# Mutating an antibody Fv against an HTH lysR-type domain-containing protein

The target is an HTH lysR-type domain-containing protein from unclassified Pseudomonas.

Target sequence: MKTESIKAVSEEEIRLDTNIFSEIDLNLMVTFLVIYEELNVSRTADKLGVTQPAVSNALVRLRAHFNDVLFERTRGGVKPTPRAEVLCNELKPAMNSIQLVLNRDRFIAHQRSEEAT

Starting binder, an antibody Fv with each chain numbered sequentially: VH: EVQLQESGPSLVKPSQTLSLTCSVTGDSIEDDLWSWIRKFPGNKLEYMGYIDFFGDTLYHPSLKSRISITRDTSKNQYYLQLNSVTTEDTATYYCASQMNGVWGAGTTVTVSS VL: DIVLTQSPATLSVTPGDSVSLSCRASQSVSDWFHWYQQKSHESPRLLIKYASQSVSGIPSRFSGSGSGTDFTLSINSVETEDFGMYFCQQVGGSSWTFGGGTKLEIK

In silico complex, binder last:
């Protein structure tokens, strides 16, 4: 029975630079993406189940980390900067991949619980 | 280098409106959360509220009925109005940048008849 | 409001001593927490942001630790310029609050 193929595809070790991850809370990436989608602090707060000051604080940290204003007030509302557009395009696939992994683990845990009977 | 300077009256009568100006240099007021904070006699600090990157405000609940924070982007200034003051509003008032952690020098306001 | 309780209220030390200042929050604020220094006749100065992150221009003898409800500011080898008031601030709640302060004074 052939059992080797999936592991062989992923043999290269992924080396994490822990210093980069210690500089910023990864949950701020989720906040960034929700701000990008909503273009509104109040709706972002509602969607994340946090307060408006928490969203505003997150944006302060994001602006400092990426060295960009990320979102600007315009006559038509709030608009992302070109830097924010690039960041969204790069972060969205990465966060989707993380989300898929987390969902798979919940499915596996649920499956184990049902098998016990 | 971001710098902030408060200006306004040092004496205000009870029941009047306290109005202060914060002048900002070295940064655009559209690029930070801009705070008003006061220090009472006895060294107690109270966070009053902010105006954010987009001109939206958030106020401490105890002040919400009497406080207004506004800005003028063309002058790079933001403002505090505190209505119906009493002697309990006597304090040193600071403006501050949230992102840079920089405070103005402070202005002492006495509320007295 | 989230209450921040700073202790001790006064800390008397000799230059060269190492000290720790405590701040405890009535509810978790994660790392949404800052430390400030205020010397006589000066405005407050940000020392430590987000519980443990350094601030440009602040001497490395200042460090912060903690998360959630218990936070510590450490000063390694106190210098004469370090005497003054120290305040903690939380920015994790729906309204932001400061601690009552710790006075660092010469013994």
């Amino acid at each position: 029975m052939k059992t080797e193929s999936i592991k062989a595809v992923s043999e290269e070790e992924i080396r994490l630079d822990t210093n980069i991850f210690s500089e910023i809370d990864l949950n701020l990436m989720v906040t960034f993406l929700v701000i990008y989608e909503e273009l509104n602090v109040s709706r972002t707060a509602d969607k994340l189940g946090v307060t408006q000051p928490a969203v505003s604080n997150a944006l302060v940290r994001l602006r400092a980390h990426f060295n960009d204003v990320l979102f600007e007030r315009t006559r038509g509302g709030v608009k992302p900067t070109p830097r924010a557009e690039v960041l969204c395009n790069e972060l969205k696939p990465a966060m989707n991949s993380i989300q898929l992994v987390l969902n798979r683990d919940r499915f596996i845990a649920h499956q184990r619980s049902e098998e016990a009977t | 280098e971001v710098q902030l300077q408060e200006s306004g009256p040092s004496l205000v009568k009870p029941s009047q409106t306290l109005s202060l100006t914060c002048s900002v240099t070295g940064d655009s007021i559209e690029d930070d959360l801009w705070s008003w904070i006061r220090k009472f006699p006895g060294n107690k600090l109270e966070y009053m509220g902010y105006i954010d990157f987009f001109g939206d405000t958030l106020y401490h609940p105890s002040l919400k009925s009497r406080i207004s924070i506004t800005r003028d982007t063309s002058k790079n200034q933001y403002y505090l109005q505190l209505n119906s003051v009493t002697t309990e509003d006597t304090a040193t008032y600071y403006c501050a940048s949230q992102m840079n952690g920089v405070w103005g020098a402070g202005t002492t306001v006495t509320v007295s008849s | 409001d989230i209450v921040l309780t700073q202790s001790p209220a006064t800390l008397s030390v000799t230059p060269g001593d190492s000290v720790s200042l405590s701040c405890r929050a009535s509810q978790s604020v994660s790392d949404w927490f800052h430390w400030y220094q205020q010397k006589s006749h000066e405005s407050p100065r940000l020392l430590i942001k987000y519980a443990s992150q350094s601030v440009s221009g602040i001497p490395s003898r200042f460090s912060g630790s903690g998360s959630g409800t218990d936070f510590t500011l450490s000063i390694n080898s106190v210098e004469t310029e370090d005497f003054g008031m120290y305040f903690c601030q939380q920015v994790g709640g729906s309204s932001w609050t400061f601690g009552g302060g710790t006075k660092l004074e010469i013994k």

Everything said here about structure and binding is computed; none of it has been measured.

## VH F54E with VL Y50P

What happens to binding of the target when the binder carries VH F54E and VL Y50P together? Binding probably deteriorates, so neither mutation is carried forward and the starting design remains the running best. F54, in the CDR-H2 loop, sits among the target's V41, L59, F71, E72, R73 and V78, and its backbone hydrogen-bonds to R73. VL Y50, in CDR-L2, lies against the target's R61. The model settles on no reliable pose for the double mutant. One likely problem is E54, which puts a negative charge into a largely greasy pocket that also holds the target's own acidic E72, but the pair cannot be separated here.

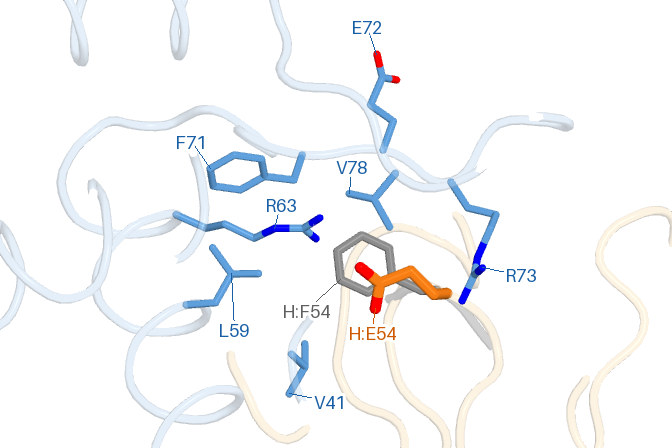
VH F54E laid onto the earlier design's pose, with the old side chain in gray, the new one in orange and target residues including V41, L59, F71, E72, R73 and V78 in blue. In every panel, a dashed line is a polar contact in that particular model; only those that persist from model to model count as bonds in the text.

## VH Y50E

How does the VH Y50E variant stack up against the running best on binding? Behind it, by prediction, and the mutation is dropped. Y50 is a CDR-H2 residue that both hydrogen-bonds to the target's S56 and rests against it. With glutamate there, no dependable placement emerges, so the new contacts cannot be read. A plausible reason is that a charged side chain suits this close-packed spot poorly, where an uncharged aromatic ring sat before.

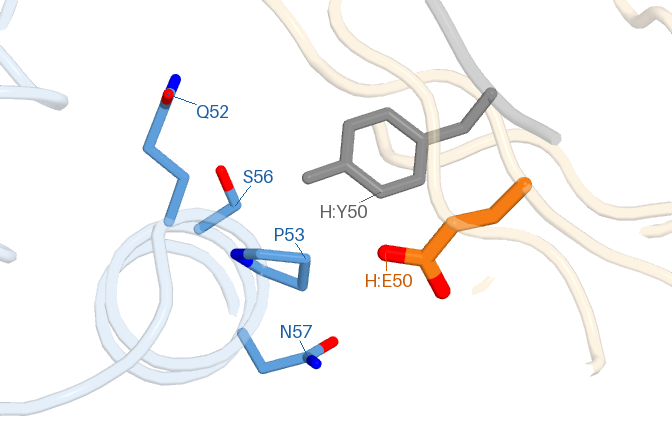
VH Y50E beside the target's Q52, P53, S56 and N57.

## VH F54V with VL Y50E

What would you expect if VH F54V and VL Y50E were applied to the binder and then tested against the target? Expect weaker binding, likely; the running best stays as it was. The first mutation returns to the phenylalanine that fills the pocket around the target's L59, F71 and V78, and the second to the tyrosine lying on the target's R61. The predicted pose is again unreliable. Valine is greasy but much smaller than phenylalanine, so it may underfill the pocket. The glutamate could in principle attract R61, yet any such benefit does not rescue the pair.

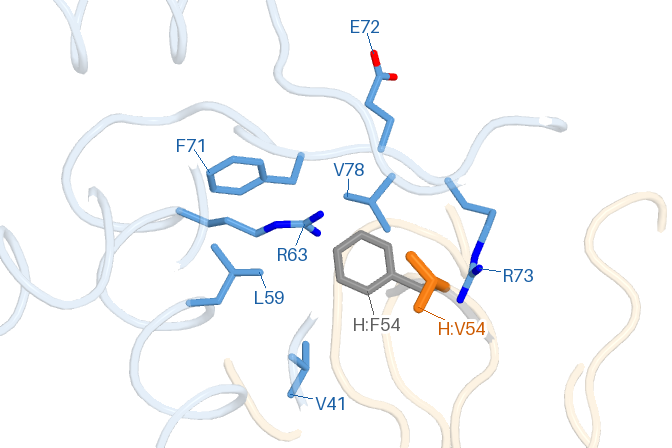
VH F54V laid onto the earlier design's pose, near the target's V41, L59, F71, E72, R73 and V78.

## VH D32T with VH F54E

Is this binder a worse binder after VH D32T and VH F54E than the running best is? Yes, it is predicted to bind worse, and both mutations are left behind. D32, in CDR-H1, has only marginal contact with the target's R63, whereas F54 is deeply engaged with the target. The model gives no trustworthy arrangement for the new side chains. Swapping a large aromatic for an acid at position 54 is the more drastic change on paper, though this design does not isolate it.

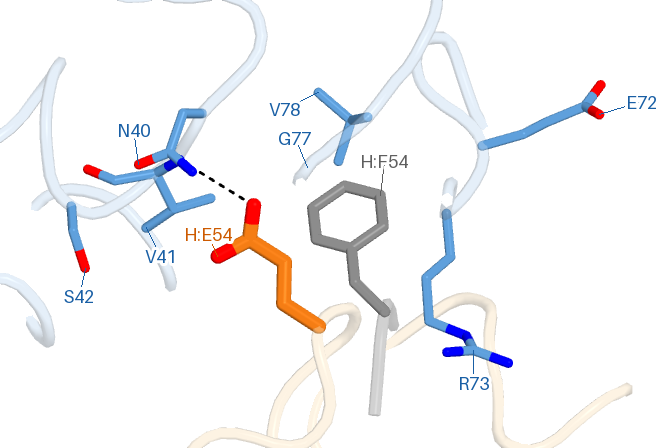
VH F54E with the target's N40, V41, S42, E72, R73, G77 and V78.

## VL G93Y

True or false: VL G93Y would cost the binder some of its binding to the target. True, binding is predicted to be lost, so the glycine stays. G93 is in CDR-L3, close enough to the target's T51 and P53 for only slight contact. No clear pose is predicted for the tyrosine. Glycine has no side chain, so a bulky ring probably asks for room that this part of the interface does not offer.

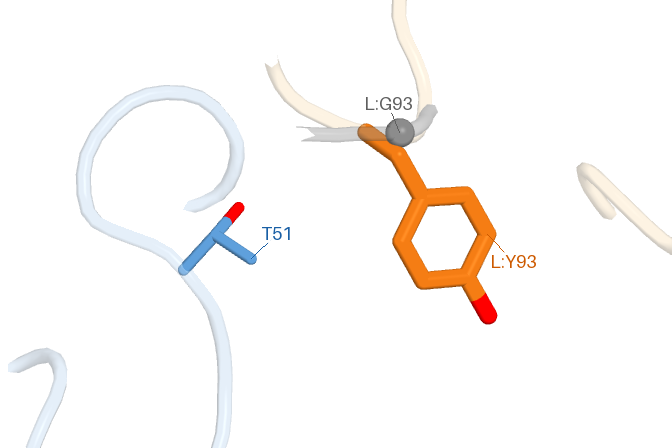
VL G93Y laid onto the earlier design's pose, near the target's T51.

## VH D31N with VL Y50G

May I ask you to tell me whether the variant with VH D31N and VL Y50G binds the target less or more avidly than the running best? Less avidly, according to the prediction, and neither mutation is kept. VH D31, in CDR-H1, hydrogen-bonds through its backbone to the target's R63; VL Y50 covers the target's R61. The double mutant has no well-defined pose. Glycine strips away the whole ring at VL position 50, which may matter, while asparagine removes a negative charge near R63. Their shares remain unknown.

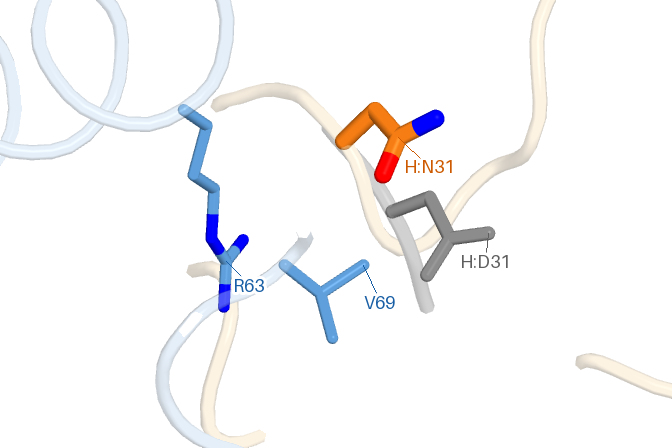
VH D31N beside the target's R63 and V69.

## VH F53Y

What happens to binding of the target when the binder carries VH F53Y? Binding probably stays level, and the running best keeps its phenylalanine. F53, in CDR-H2, leans on the target's L59, V60 and R63. Tyrosine holds all three contacts and adds a hydrogen bond from its side chain to the backbone of V60. The ring is preserved, which fits the level result; why the extra bond brings no predicted gain is not evident from the contacts.

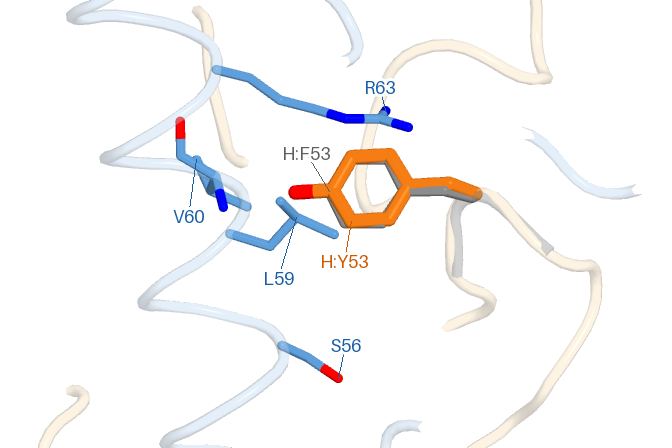
VH F53Y against the target's S56, L59, V60 and R63.

## VL D31Q

How does the VL D31Q variant stack up against the running best on binding? Behind it, the prediction says, so the aspartate remains. D31, in CDR-L1, forms a salt bridge with the target's R61. Glutamine is polar but uncharged, so it cannot form that salt bridge, and the model finds no secure pose for it. Losing the attraction between opposite charges is the likely reason.

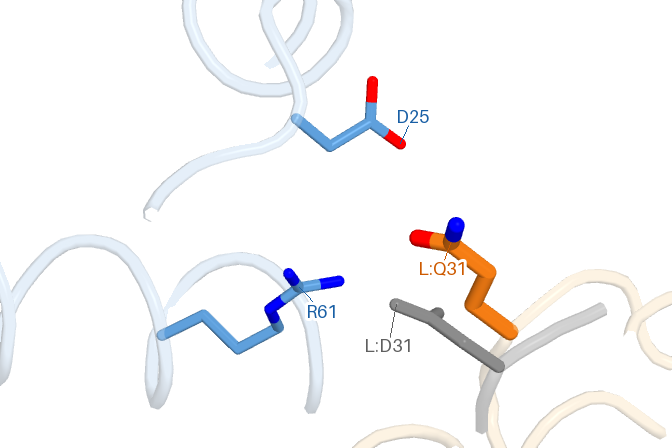
VL D31Q near the target's D25 and R61.

## VH Y50D

What would you expect if VH Y50D were applied to the binder and then tested against the target? Expect weaker binding, probably, and no change to the running best. The tyrosine's hydrogen bond and contact with the target's S56 are what is at stake in CDR-H2. Aspartate yields no pose worth relying on. Like the glutamate tried earlier, it brings a negative charge in place of a neutral ring, and that charge is probably unwelcome here.

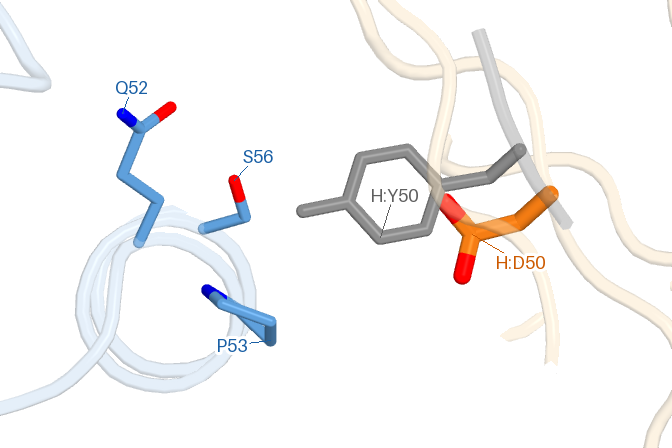
VH Y50D with the target's Q52, P53 and S56.

## VH M99Y

Is this binder a worse binder after VH M99Y than the running best is? Yes, predicted binding is worse, and the methionine is retained. M99, in CDR-H3, rests against the target's V60 and R63. The tyrosine's position is not confidently resolved. Methionine is flexible and nonpolar; a rigid, bulkier ring with a polar hydroxyl may be harder to fit against V60.

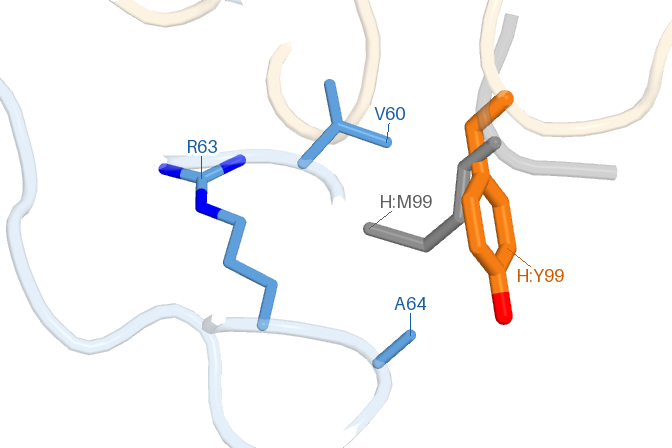
VH M99Y near the target's V60, R63 and A64.

## VL G93V

True or false: VL G93V would cost the binder some of its binding to the target. True, a loss is predicted, and glycine is kept once more. The original residue only grazes the target's T51 and P53 from CDR-L3. Valine is far smaller than the tyrosine tried before, yet it too lacks a credible pose. The likely common factor is that any side chain here takes up space that glycine leaves free.

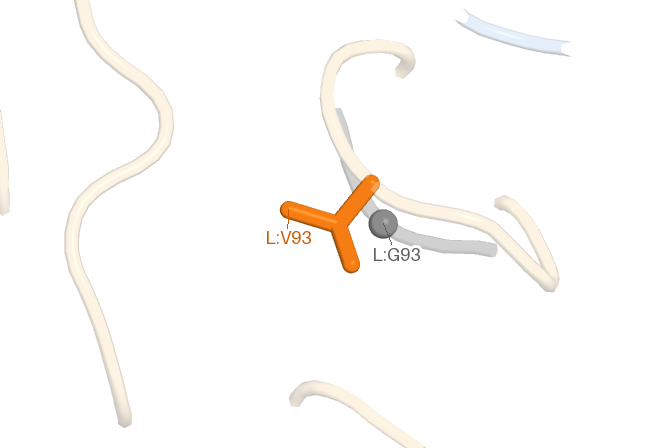
VL G93V laid onto the earlier design's pose, with no target residue close enough to be drawn.

## VH L33V with VL Y50N

May I ask you to tell me whether the variant with VH L33V and VL Y50N binds the target less or more avidly than the running best? Less avidly, by prediction; both mutations are set aside. VH L33, in CDR-H1, touches the target's S56 and V60, and VL Y50 again covers R61. No firm pose is available for either replacement. Valine is a little smaller than leucine, and asparagine lacks tyrosine's ring, so either could weaken the fit; the pair does not say which.

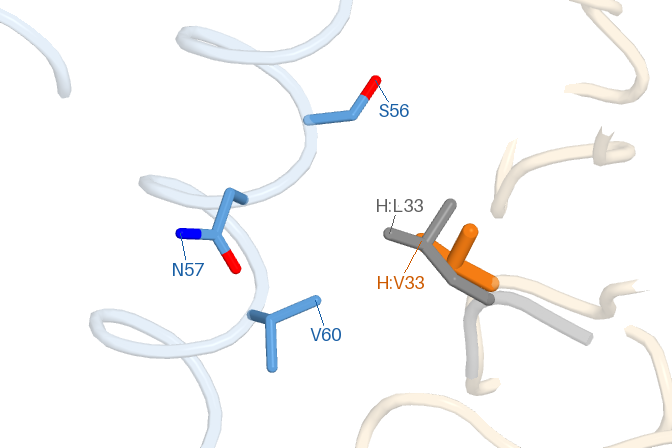
VH L33V beside the target's S56, N57 and V60.

## VH L58F with VL Y50W

What happens to binding of the target when the binder carries VH L58F and VL Y50W? Binding probably improves, and both mutations enter the new running best. In CDR-H2, F58 keeps leucine's contact with the target's P53. In CDR-L2, W50 still covers the target's R61 and now reaches N57 as well. The backbone of VH T57 also gains a hydrogen bond to the target's Q52. Larger aromatic surfaces may explain the gain, but credit cannot be divided between the two mutations.

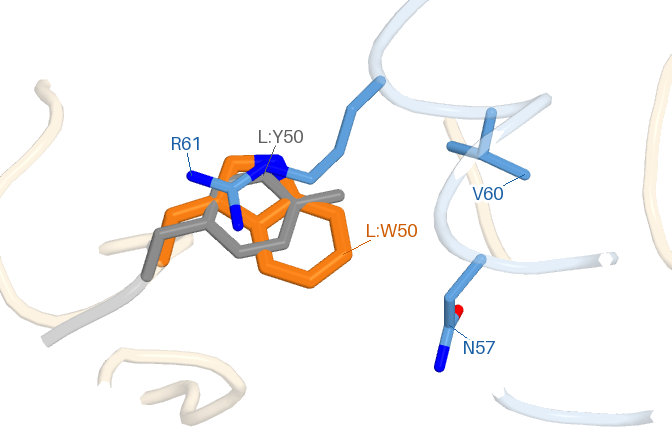
VL Y50W against the target's N57, V60 and R61.

## VH Y50I

How does the VH Y50I variant stack up against the running best on binding? Roughly level, in the model's estimate, so Y50 stays. It had touched the target's P53 and S56 and hydrogen-bonded to S56; isoleucine has no steady target contact. Nearby, VH D52 picks up a hydrogen bond to S56 and VH F58 touches Q52, while VH T57 loses its bond to Q52 and VL W50 loses N57. These gains and losses may roughly cancel. Isoleucine, unlike the two acids tried here, is uncharged.

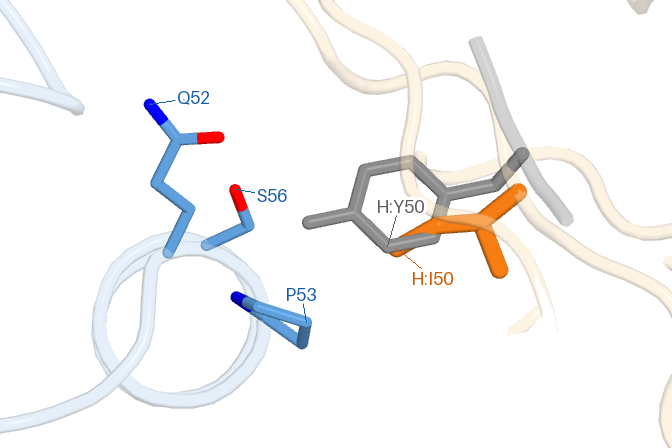
VH Y50I near the target's Q52, P53 and S56.

## VL W32D

What would you expect if VL W32D were applied to the binder and then tested against the target? Expect much stronger binding, probably; the mutation is adopted into the running best. W32, in CDR-L1, spreads over the target's L28, N57, A58 and R61. Aspartate gives up that broad contact but forms a salt bridge with R61. The likely reason for the large predicted gain is charge: a negative side chain now meets the target's positive one.

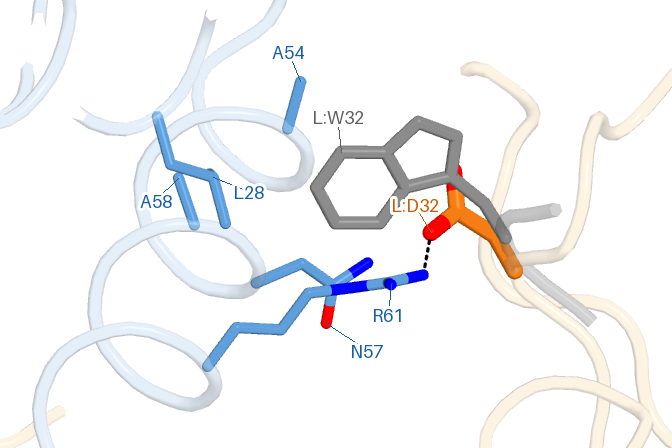
VL W32D with the target's L28, A54, N57, A58 and R61.

## VH M99I

Is this binder a worse binder after VH M99I than the running best is? No, it is predicted to bind better, and isoleucine joins the running best. By this stage M99 touches only the target's V60, and I99 maintains that contact. VL W50 also gains contact with V60. A compact, nonpolar side chain plausibly suits a valine neighbor, consistent with the poorer showing of the bulky tyrosine in the earlier background.

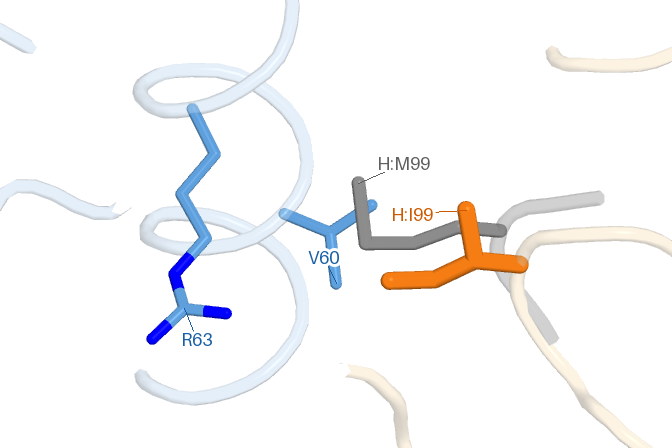
VH M99I beside the target's V60 and R63.

## VH D56E

True or false: VH D56E would cost the binder some of its binding to the target. False; binding is predicted to be retained, though without a gain, so D56 stays. This CDR-H2 aspartate has no steady target contact in the running best, despite its salt bridge with R73 in the starting design. Glutamate makes only glancing contact with the target's N40, V41, S42 and Q52, while VL W50 loses V60. The same charge on a slightly longer side chain probably changes little.

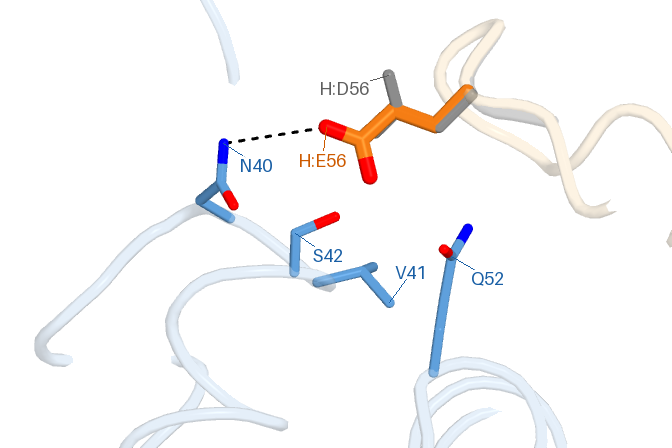
VH D56E near the target's N40, V41, S42 and Q52.

## VL V91I

May I ask you to tell me whether the VL V91I variant binds the target less or more avidly than the running best? Equally avidly, as far as the prediction can tell, and valine is kept. V91, in CDR-L3, hydrogen-bonds through its backbone to the target's N57. Isoleucine keeps that bond and adds side-chain contact with N57. Since both residues are nonpolar and similar in size, a level result is unsurprising.

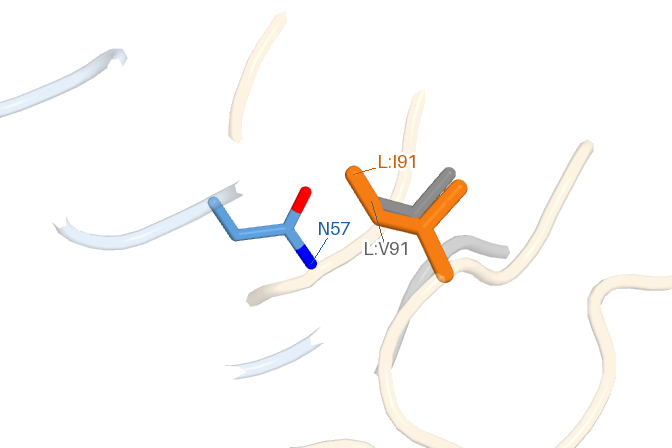
VL V91I with the target's N57.

## The overall best design

The overall best is the starting design plus VH L58F, VL Y50W, VL W32D and VH M99I. Its predicted binding is far stronger than that of the start, and its modelled interface is confident.

Final design: VH: EVQLQESGPSLVKPSQTLSLTCSVTGDSIEDDLWSWIRKFPGNKLEYMGYIDFFGDTFYHPSLKSRISITRDTSKNQYYLQLNSVTTEDTATYYCASQINGVWGAGTTVTVSS VL: DIVLTQSPATLSVTPGDSVSLSCRASQSVSDDFHWYQQKSHESPRLLIKWASQSVSGIPSRFSGSGSGTDFTLSINSVETEDFGMYFCQQVGGSSWTFGGGTKLEIK

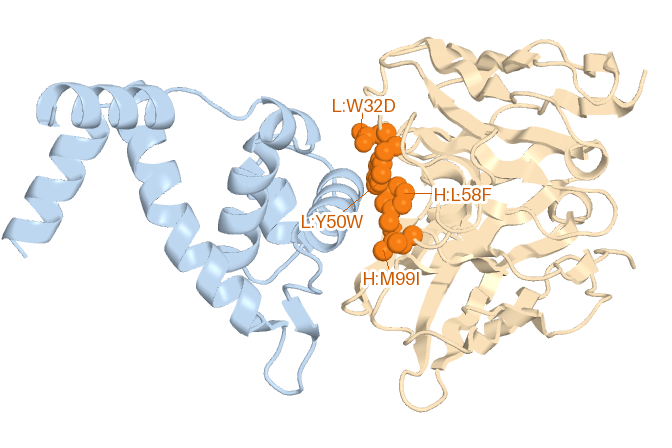
The whole final complex, with the target in pale blue, the binder in pale orange and the side chains that differ from the start as orange spheres.

## What this target wants from a binder

The predictions favor negative charge facing the target's R61. In the final model, VL D31 and D32 both form salt bridges with it; W32D brings a large predicted gain, and neutralizing D31 brings a loss. VL position 50 appears to want a broad aromatic, with tryptophan reaching N57, V60 and R61. Proline, glutamate, glycine and asparagine all appear there in weaker designs, but every change at this position, tryptophan included, came with a partner.

On the VH side, F54 fills the pocket formed by V41, L59, F71, E72, R73 and V78. Glutamate and valine there accompany predicted losses, so keeping the large aromatic is the safer choice, though neither was tested alone. Position 53 accepts phenylalanine or tyrosine. Position 99 favors compact, nonpolar isoleucine against V60 over tyrosine. Position 58 works with phenylalanine against P53, with its separate contribution unproven.

Avoid acids at VH Y50, where neutral isoleucine is tolerated, and avoid adding a side chain at VL G93, since both a large and a small one are predicted to weaken binding. VH D56E and VL V91I, conservative swaps, leave predicted binding about level.